Biochemist: The target is a CRM domain-containing protein from Gammaproteobacteria: MAISNEQRKAYRAIGHQLNPIVTIASNGLTEGVIEELNRALDDHELIKIKVSVGDRELKKEVIAEVLKISKAELVQQIGNTALLIRRNPKAKPNLSNLKRL

The starting nanobody, numbered sequentially along its chain, is: QVQLVETGGGLVQTGGSLRLSCKASGRTSGVNTLGWFRQAPGKERDFVAKINTADGGTTYADSVKGRFTISRDNASNMVYLLMNNLKPEDTAVYYCAASLLKLDGPLSVSQVNYWGQGTQVTVSS

Backbone model:
Amino acid sequence: MAISNEQRKAYRAIGHQLNPIVTIASNGLTEGVIEELNRALDDHELIKIKVSVGDRELKKEVIAEVLKISKAELVQQIGNTALLIRRNPKAKPNLSNLKRL
Amino acid sequence: QVQLVETGGGLVQTGGSLRLSCKASGRTSGVNTLGWFRQAPGKERDFVAKINTADGGTTYADSVKGRFTISRDNASNMVYLLMNNLKPEDTAVYYCAASLLKLDGPLSVSQVNYWGQGTQVTVSS
């Protein structure tokens, strides 16, 4: 189910305050990075990631693969950062970036 | 975009050997895994073998361990599958596969980003 325009606007507002918590660099989408990504989404629901792969077209492909494997939705992409959302009904309120606001 | 072109398929007798080749071209810098799948008539595509492009780590399906060897030539962007001691059950269309993922275990079909056209391998009794 795609997120609404109102949800997207709210997520962007929260996302401005977030620092990247997962970095994807020259080693690519390793199993460890994938586990870290899923853990961050489970805990925080709304996260910012950094994709530093050195090529604009590769960056697009990596972000697309991230969305596919994590089942997250893309809220916003600015430069090398992407804001991702994957809701978790069991997320703890003090860990979720959505519940602290 | 990545293009994959397989060669080396054919007809071989039981116990024989074949070497498949796959040339990867285009924007290959993001490819972290190259590998092979096969599809027998009436079956789904099954994982055969993969090689990680950076560290050379390999993974094989249990059904081919000890008989098949995957290797890669970094300079030419070639990946090879040497198939020894072939059996009739190895008969299939063999597909070269490329993935942006670097995994320690087998690839699934859904984890493949680019496919070749396939090459037929037929093992006669």

Structural biologist: All structures and binding outcomes here are predictions, with no measurements behind them.

Biochemist: What does K102L/L103I/S110D do in the binder's CDR3?

Structural biologist: The starting design has no reliable placement on the target, so the original contacts are unknown. The mutant is predicted to weaken binding. It also lacks a clear pose, leaving the result unexplained.

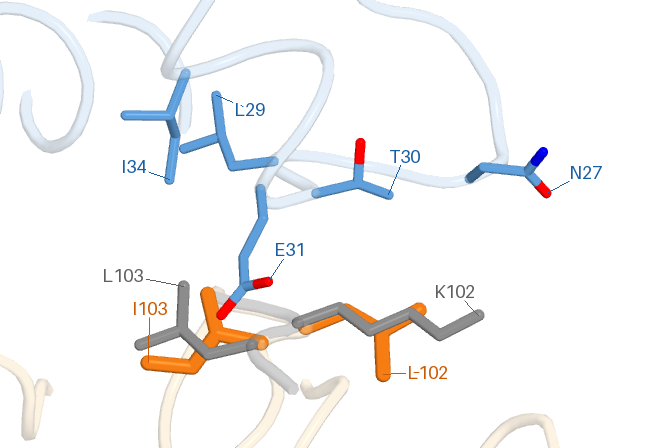
Binder mutations K102L/L103I, with old side chains gray and new ones orange, near target N27, L29, T30, E31 and I34 in blue. Only one of the repeated predictions is pictured each time, with dashes for its possible hydrogen bonds; only those that persist from model to model count as bonds in the text.

Biochemist: And L100R/N113S, in the same loop?

Structural biologist: Neither original residue has a known partner. The pair is predicted to be deleterious, and no dependable structure shows why.

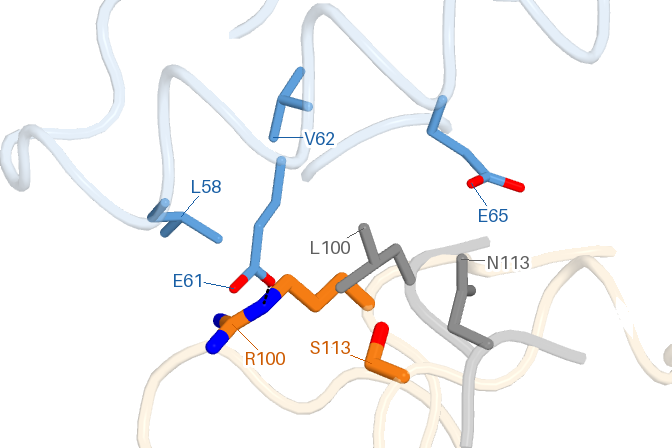
Binder mutations L100R/N113S near target L58, E61, V62 and E65.

Biochemist: What about L103F/Y114W?

Structural biologist: These enlarge two CDR3 side chains whose contacts are undefined. The change is computed to be unfavorable, and the placement stays uncertain.

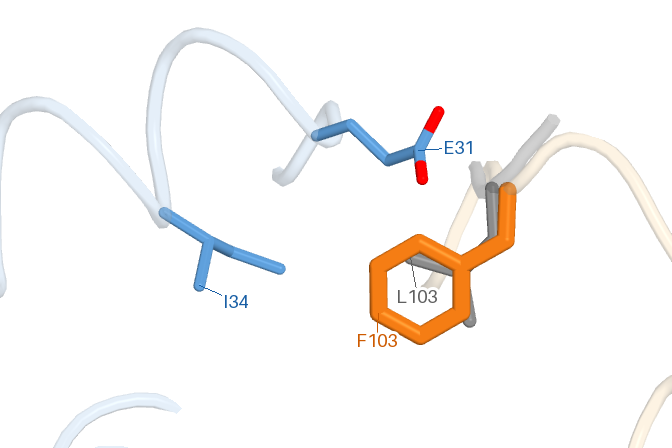
Binder mutation L103F beside target E31 and I34.

Biochemist: How does R27L/G30F/L101D fare?

Structural biologist: It makes CDR1 more hydrophobic and adds an acid to CDR3, again with no starting contacts to consult. It is predicted to impair binding, for unclear reasons, so the starting design remains the current lead.

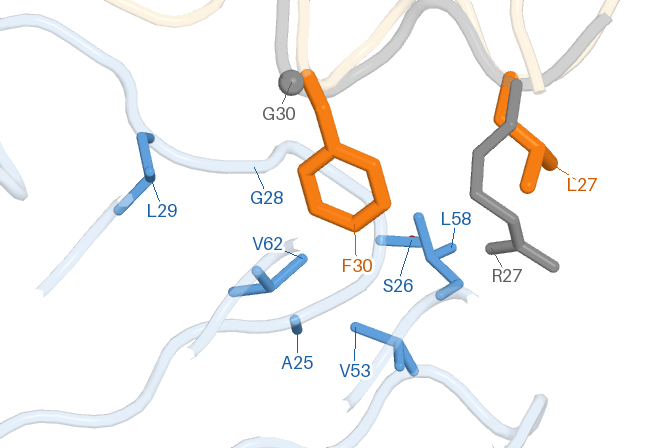
Binder mutations R27L/G30F, superimposed near target S26, L29, V53, L58 and V62.

Biochemist: What happens with A54G/K102N?

Structural biologist: Binder A54 is in CDR2 and K102 in CDR3, neither with assignable contacts. The mutant is predicted to strengthen binding and becomes the current lead, now with a credible pose. Binder N102 hydrogen-bonds to the backbone of target N27, pairs backbone to backbone with target L29, and rests against target T30. A short, neutral amide may suit that loop better than a long, charged lysine. Binder G54 makes no lasting contact, but could contribute through loop shape.

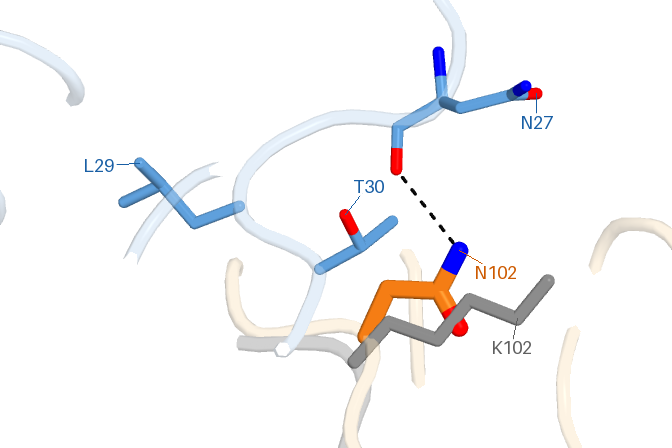
Binder mutation K102N beside target N27, L29 and T30.

Biochemist: On that background, what does R27L/L103H do?

Structural biologist: Binder R27, in CDR1, lies against target D55 and E57 and forms a salt bridge with D55. Binder L103 touches target T30 and E31. The mutant is predicted to be very harmful and has no reliable pose. Losing both a charge pair and leucine packing could explain that.

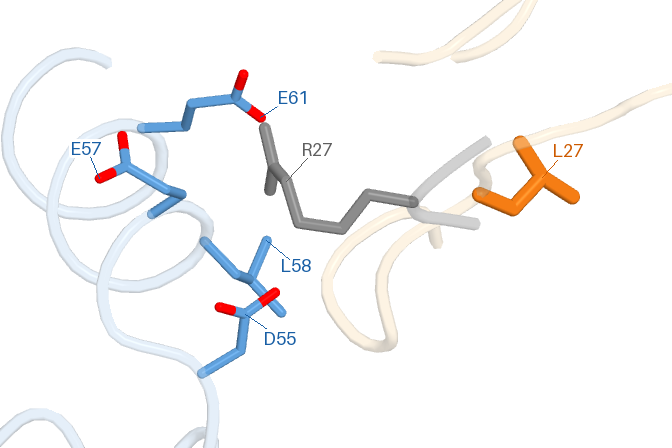
Binder mutation R27L, superimposed near target D55, E57, L58 and E61.

Biochemist: And R27G/N102S?

Structural biologist: The arginine meets those same target acids, while the asparagine holds the target's N27 to T30 stretch. Binding is predicted to weaken sharply, and the placement becomes uncertain. Serine may be too short to replace the amide, though its effect cannot be separated from losing the arginine.

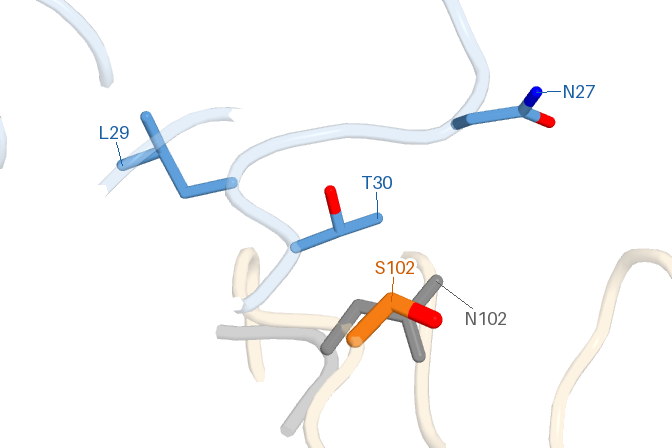
Binder mutation N102S beside target N27, L29 and T30.

Biochemist: What about L103P/D104N in CDR3?

Structural biologist: Binder L103 rests on target T30 and E31. Binder D104 touches E31 too, with a backbone hydrogen bond despite their like charges. The pair is computed to be highly unfavorable, with no settled pose. Proline may distort the loop enough to outweigh any relief from removing the charge.

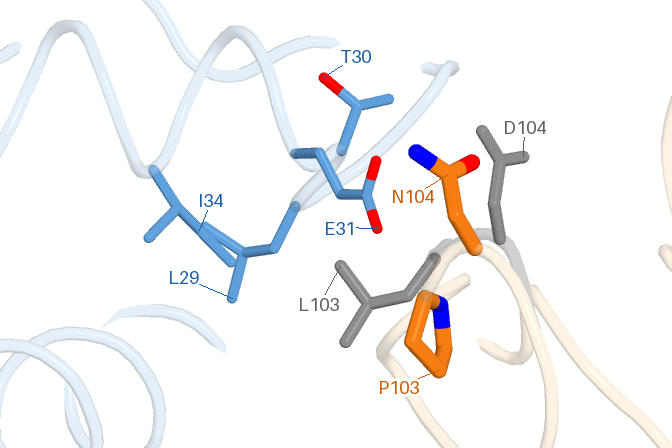
Binder mutations L103P/D104N, superimposed near target L29, T30, E31 and I34.

Biochemist: What does R27L do alone?

Structural biologist: It replaces the arginine beside target D55 and E57, and is predicted to impair binding. The pose is no longer dependable, suggesting that leucine suits this acidic patch poorly. The penalty is smaller than for R27L/L103H, so L103H probably adds harm there.

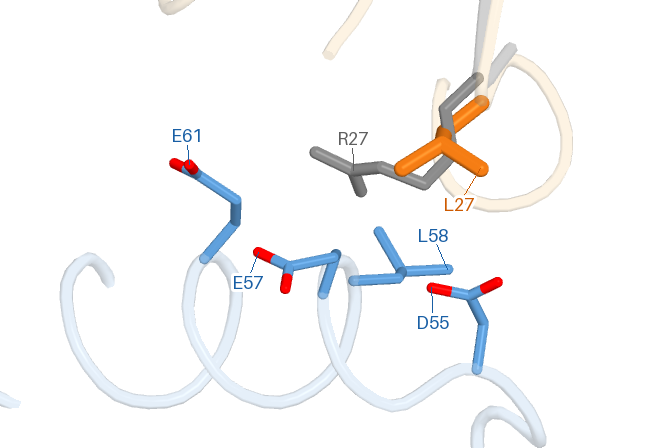
Binder mutation R27L near target D55, E57, L58 and E61.

Biochemist: How about S29N/G30S/Y114G?

Structural biologist: Binder S29 and G30, in CDR1, only graze target L58, while binder Y114 hydrogen-bonds to target E61. The mutant is predicted to be strongly deleterious and cannot be placed reliably. Removing the tyrosine ring or restricting the flexible glycine position could each be responsible.

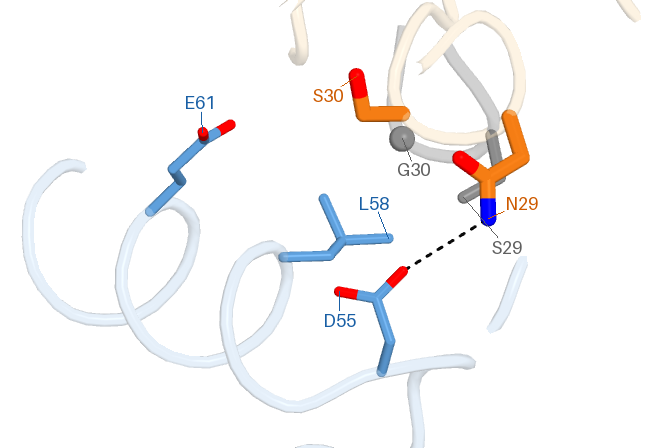
Binder mutations S29N/G30S near target D55, L58 and E61.

Biochemist: And N32G in CDR1?

Structural biologist: Binder N32 just brushes target S26, N27 and G28. The mutation is predicted to improve binding greatly and joins the current lead. The glycine itself only skims target N27 and G28, but contacts shift elsewhere. Binder S29 gains a main-chain hydrogen bond with target G54, binder R27 settles against that same glycine, and binder Q1 gains a backbone hydrogen bond to target D55.

Meanwhile, R27 gives up its salt bridge to target D55 and its contact with E57, and binder D104 stops packing against target E31. Glycine probably lets CDR1 seat differently, and the salt bridge appears dispensable in this arrangement.

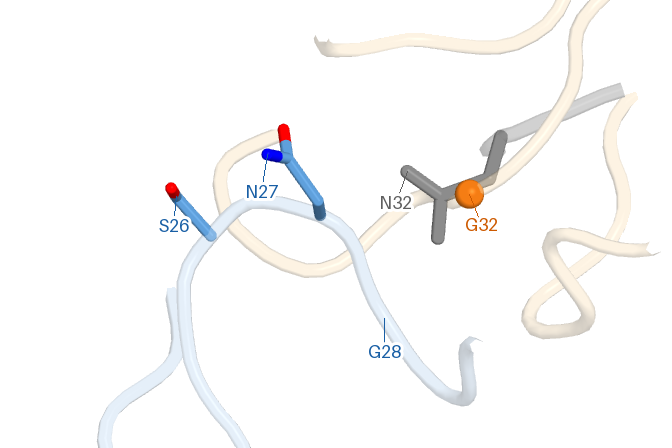
Binder mutation N32G beside target S26, N27 and G28.

Biochemist: What does L101M/L103N/Y114H do from there?

Structural biologist: In CDR3, L101 contacts target L29 and E65, L103 meets target E31, and Y114 now leans on target L58. The mutant is predicted to weaken binding severely, leaving no clear pose. More polar side chains at binder 103 and 114 may sacrifice packing, but no single mutation can be blamed.

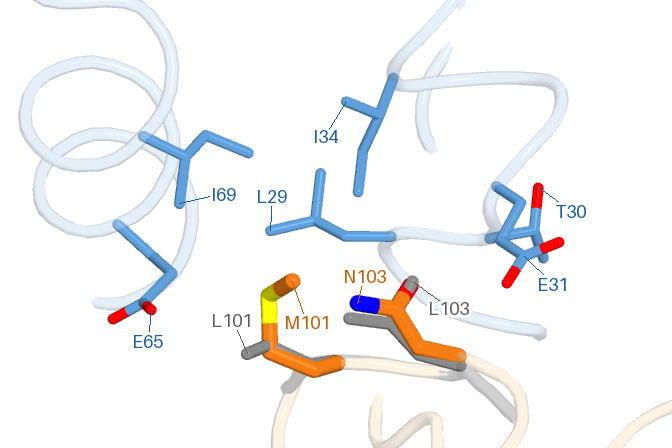
Binder mutations L101M/L103N near target L29, E31, I34, E65 and I69.

Biochemist: What about S29L?

Structural biologist: Binder S29 sits against target S26 and shares a backbone hydrogen bond with target G54. The mutation is computed to be unfavorable. Leucine makes only glancing contact with target L58, and the backbone bonds from binder Q1 to target D55 and binder G30 to target S26 also disappear. Binder R27 regains its salt bridge and its contact with target E57, and binder V31 reaches target V53, yet these do not compensate. The larger side chain probably unseats CDR1.

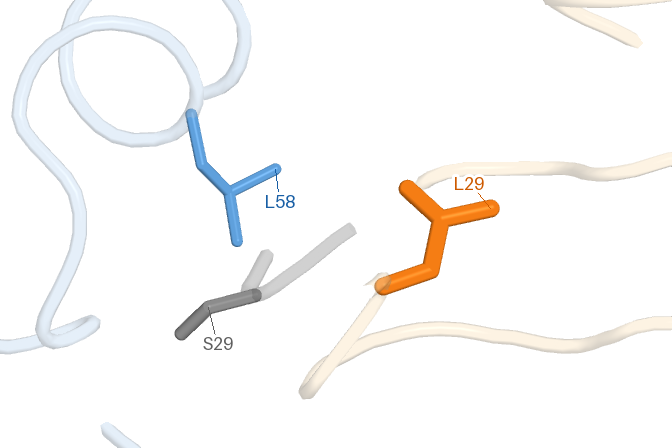
Binder mutation S29L, superimposed beside target L58.

Biochemist: And N102A?

Structural biologist: Binder N102 hydrogen-bonds to the backbones of target N27 and L29 and touches T30. Alanine is predicted to be harmful. It keeps the L29 and T30 contacts but loses the bond to N27, as does binder T53 in CDR2. New packing of binder L101 on target I69 and binder D104 on target E31 falls short, which suggests that the amide itself matters.

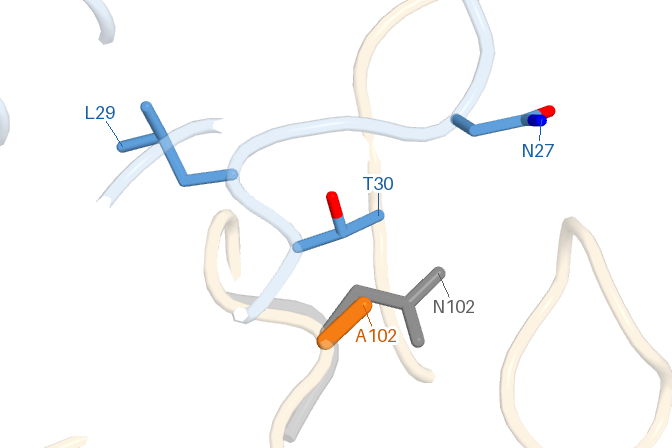
Binder mutation N102A beside target N27, L29 and T30.

Biochemist: How does G30L/L100W/N102T fare?

Structural biologist: Binder G30 pairs with the backbone of target S26. Binder L100 does likewise with target L29 and nestles against E61, V62 and E65, while binder N102 holds the target loop as before. The mutant is predicted to impair binding greatly and has no trustworthy pose. Crowding by leucine or tryptophan and loss of the amide are all plausible causes.

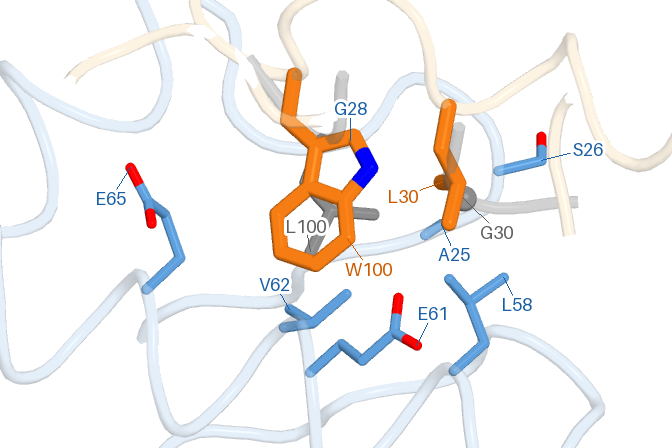
Binder mutations G30L/L100W near target S26, G28, L58, E61, V62 and E65.

Biochemist: What about L101F/D104Y/S110D?

Structural biologist: Binder L101 touches target L29 and E65, D104 lies near the like charge of target E31, and S110 scarcely reaches target K68. The combination is predicted to be beneficial and becomes the current lead. Binder F101 keeps the leucine's partners and adds target I34 and I69. Binder Y104 makes a backbone hydrogen bond to target E31, and D110 has no persistent contact. Binder V31 and L100 gain packing on target L58, while binder T53 trades its hydrogen bond to target N27 for packing. Fuller coverage of a hydrophobic patch and less charge repulsion are likely reasons, though neither is isolated.

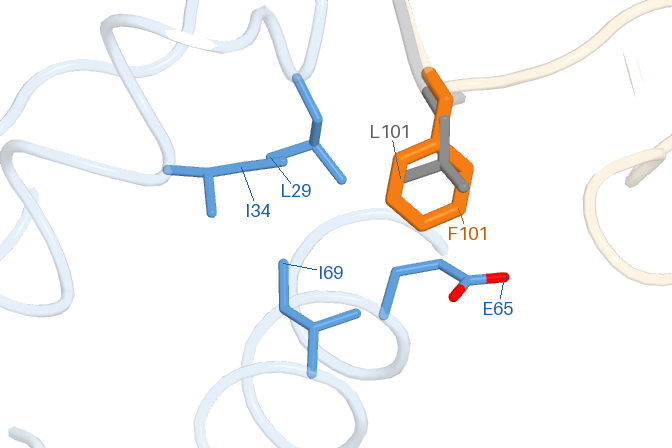
Binder mutation L101F among target L29, I34, E65 and I69.

Biochemist: Which design is best overall?

Structural biologist: The one carrying N32G/A54G/L101F/K102N/D104Y/S110D. Together these mutations are predicted to strengthen binding greatly over the start, with a confidently modelled interface: QVQLVETGGGLVQTGGSLRLSCKASGRTSGVGTLGWFRQAPGKERDFVAKINTGDGGTTYADSVKGRFTISRDNASNMVYLLMNNLKPEDTAVYYCAASLFNLYGPLSVDQVNYWGQGTQVTVSS

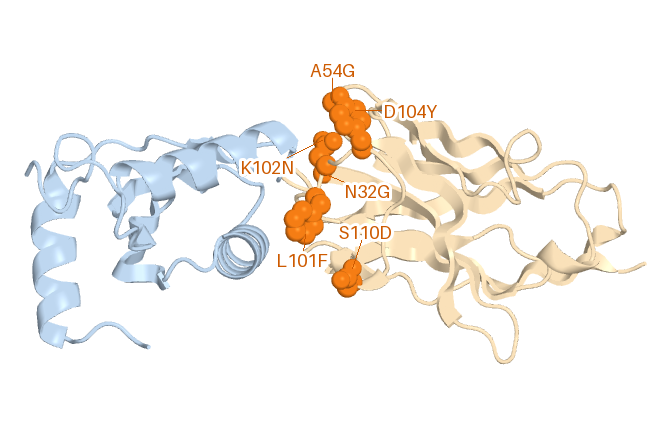
The whole final complex, with the target pale blue, the binder pale orange and side chains that differ from the start as orange spheres.

Biochemist: So what does this target want from a binder?

Structural biologist: The predictions favor backbone pairing with the target's loops, next to hydrophobic packing on its helices. In CDR3, L100 and N102 both bond to the backbone of target L29. Leucine at 100 covers target L58, E61 and V62, phenylalanine at 101 fits against target L29, I34, E65 and I69, and asparagine at 102 supplies an amide for the backbone of target N27. Leucine at 103 and an uncharged residue at 104 appear to suit target E31, while binder N113 hydrogen-bonds to target E65 and binder Y114 rests on target L58.

In CDR1, the predictions favor arginine at 27 and small residues at 29, 30 and 32, which seem to let the backbone reach target S26 and G54. They disfavor bulk at binder 29 and loss of the amide at 102. On the less direct evidence of combined mutations, they also disfavor enlarging binder 30 or 100 and replacing L103 or Y114.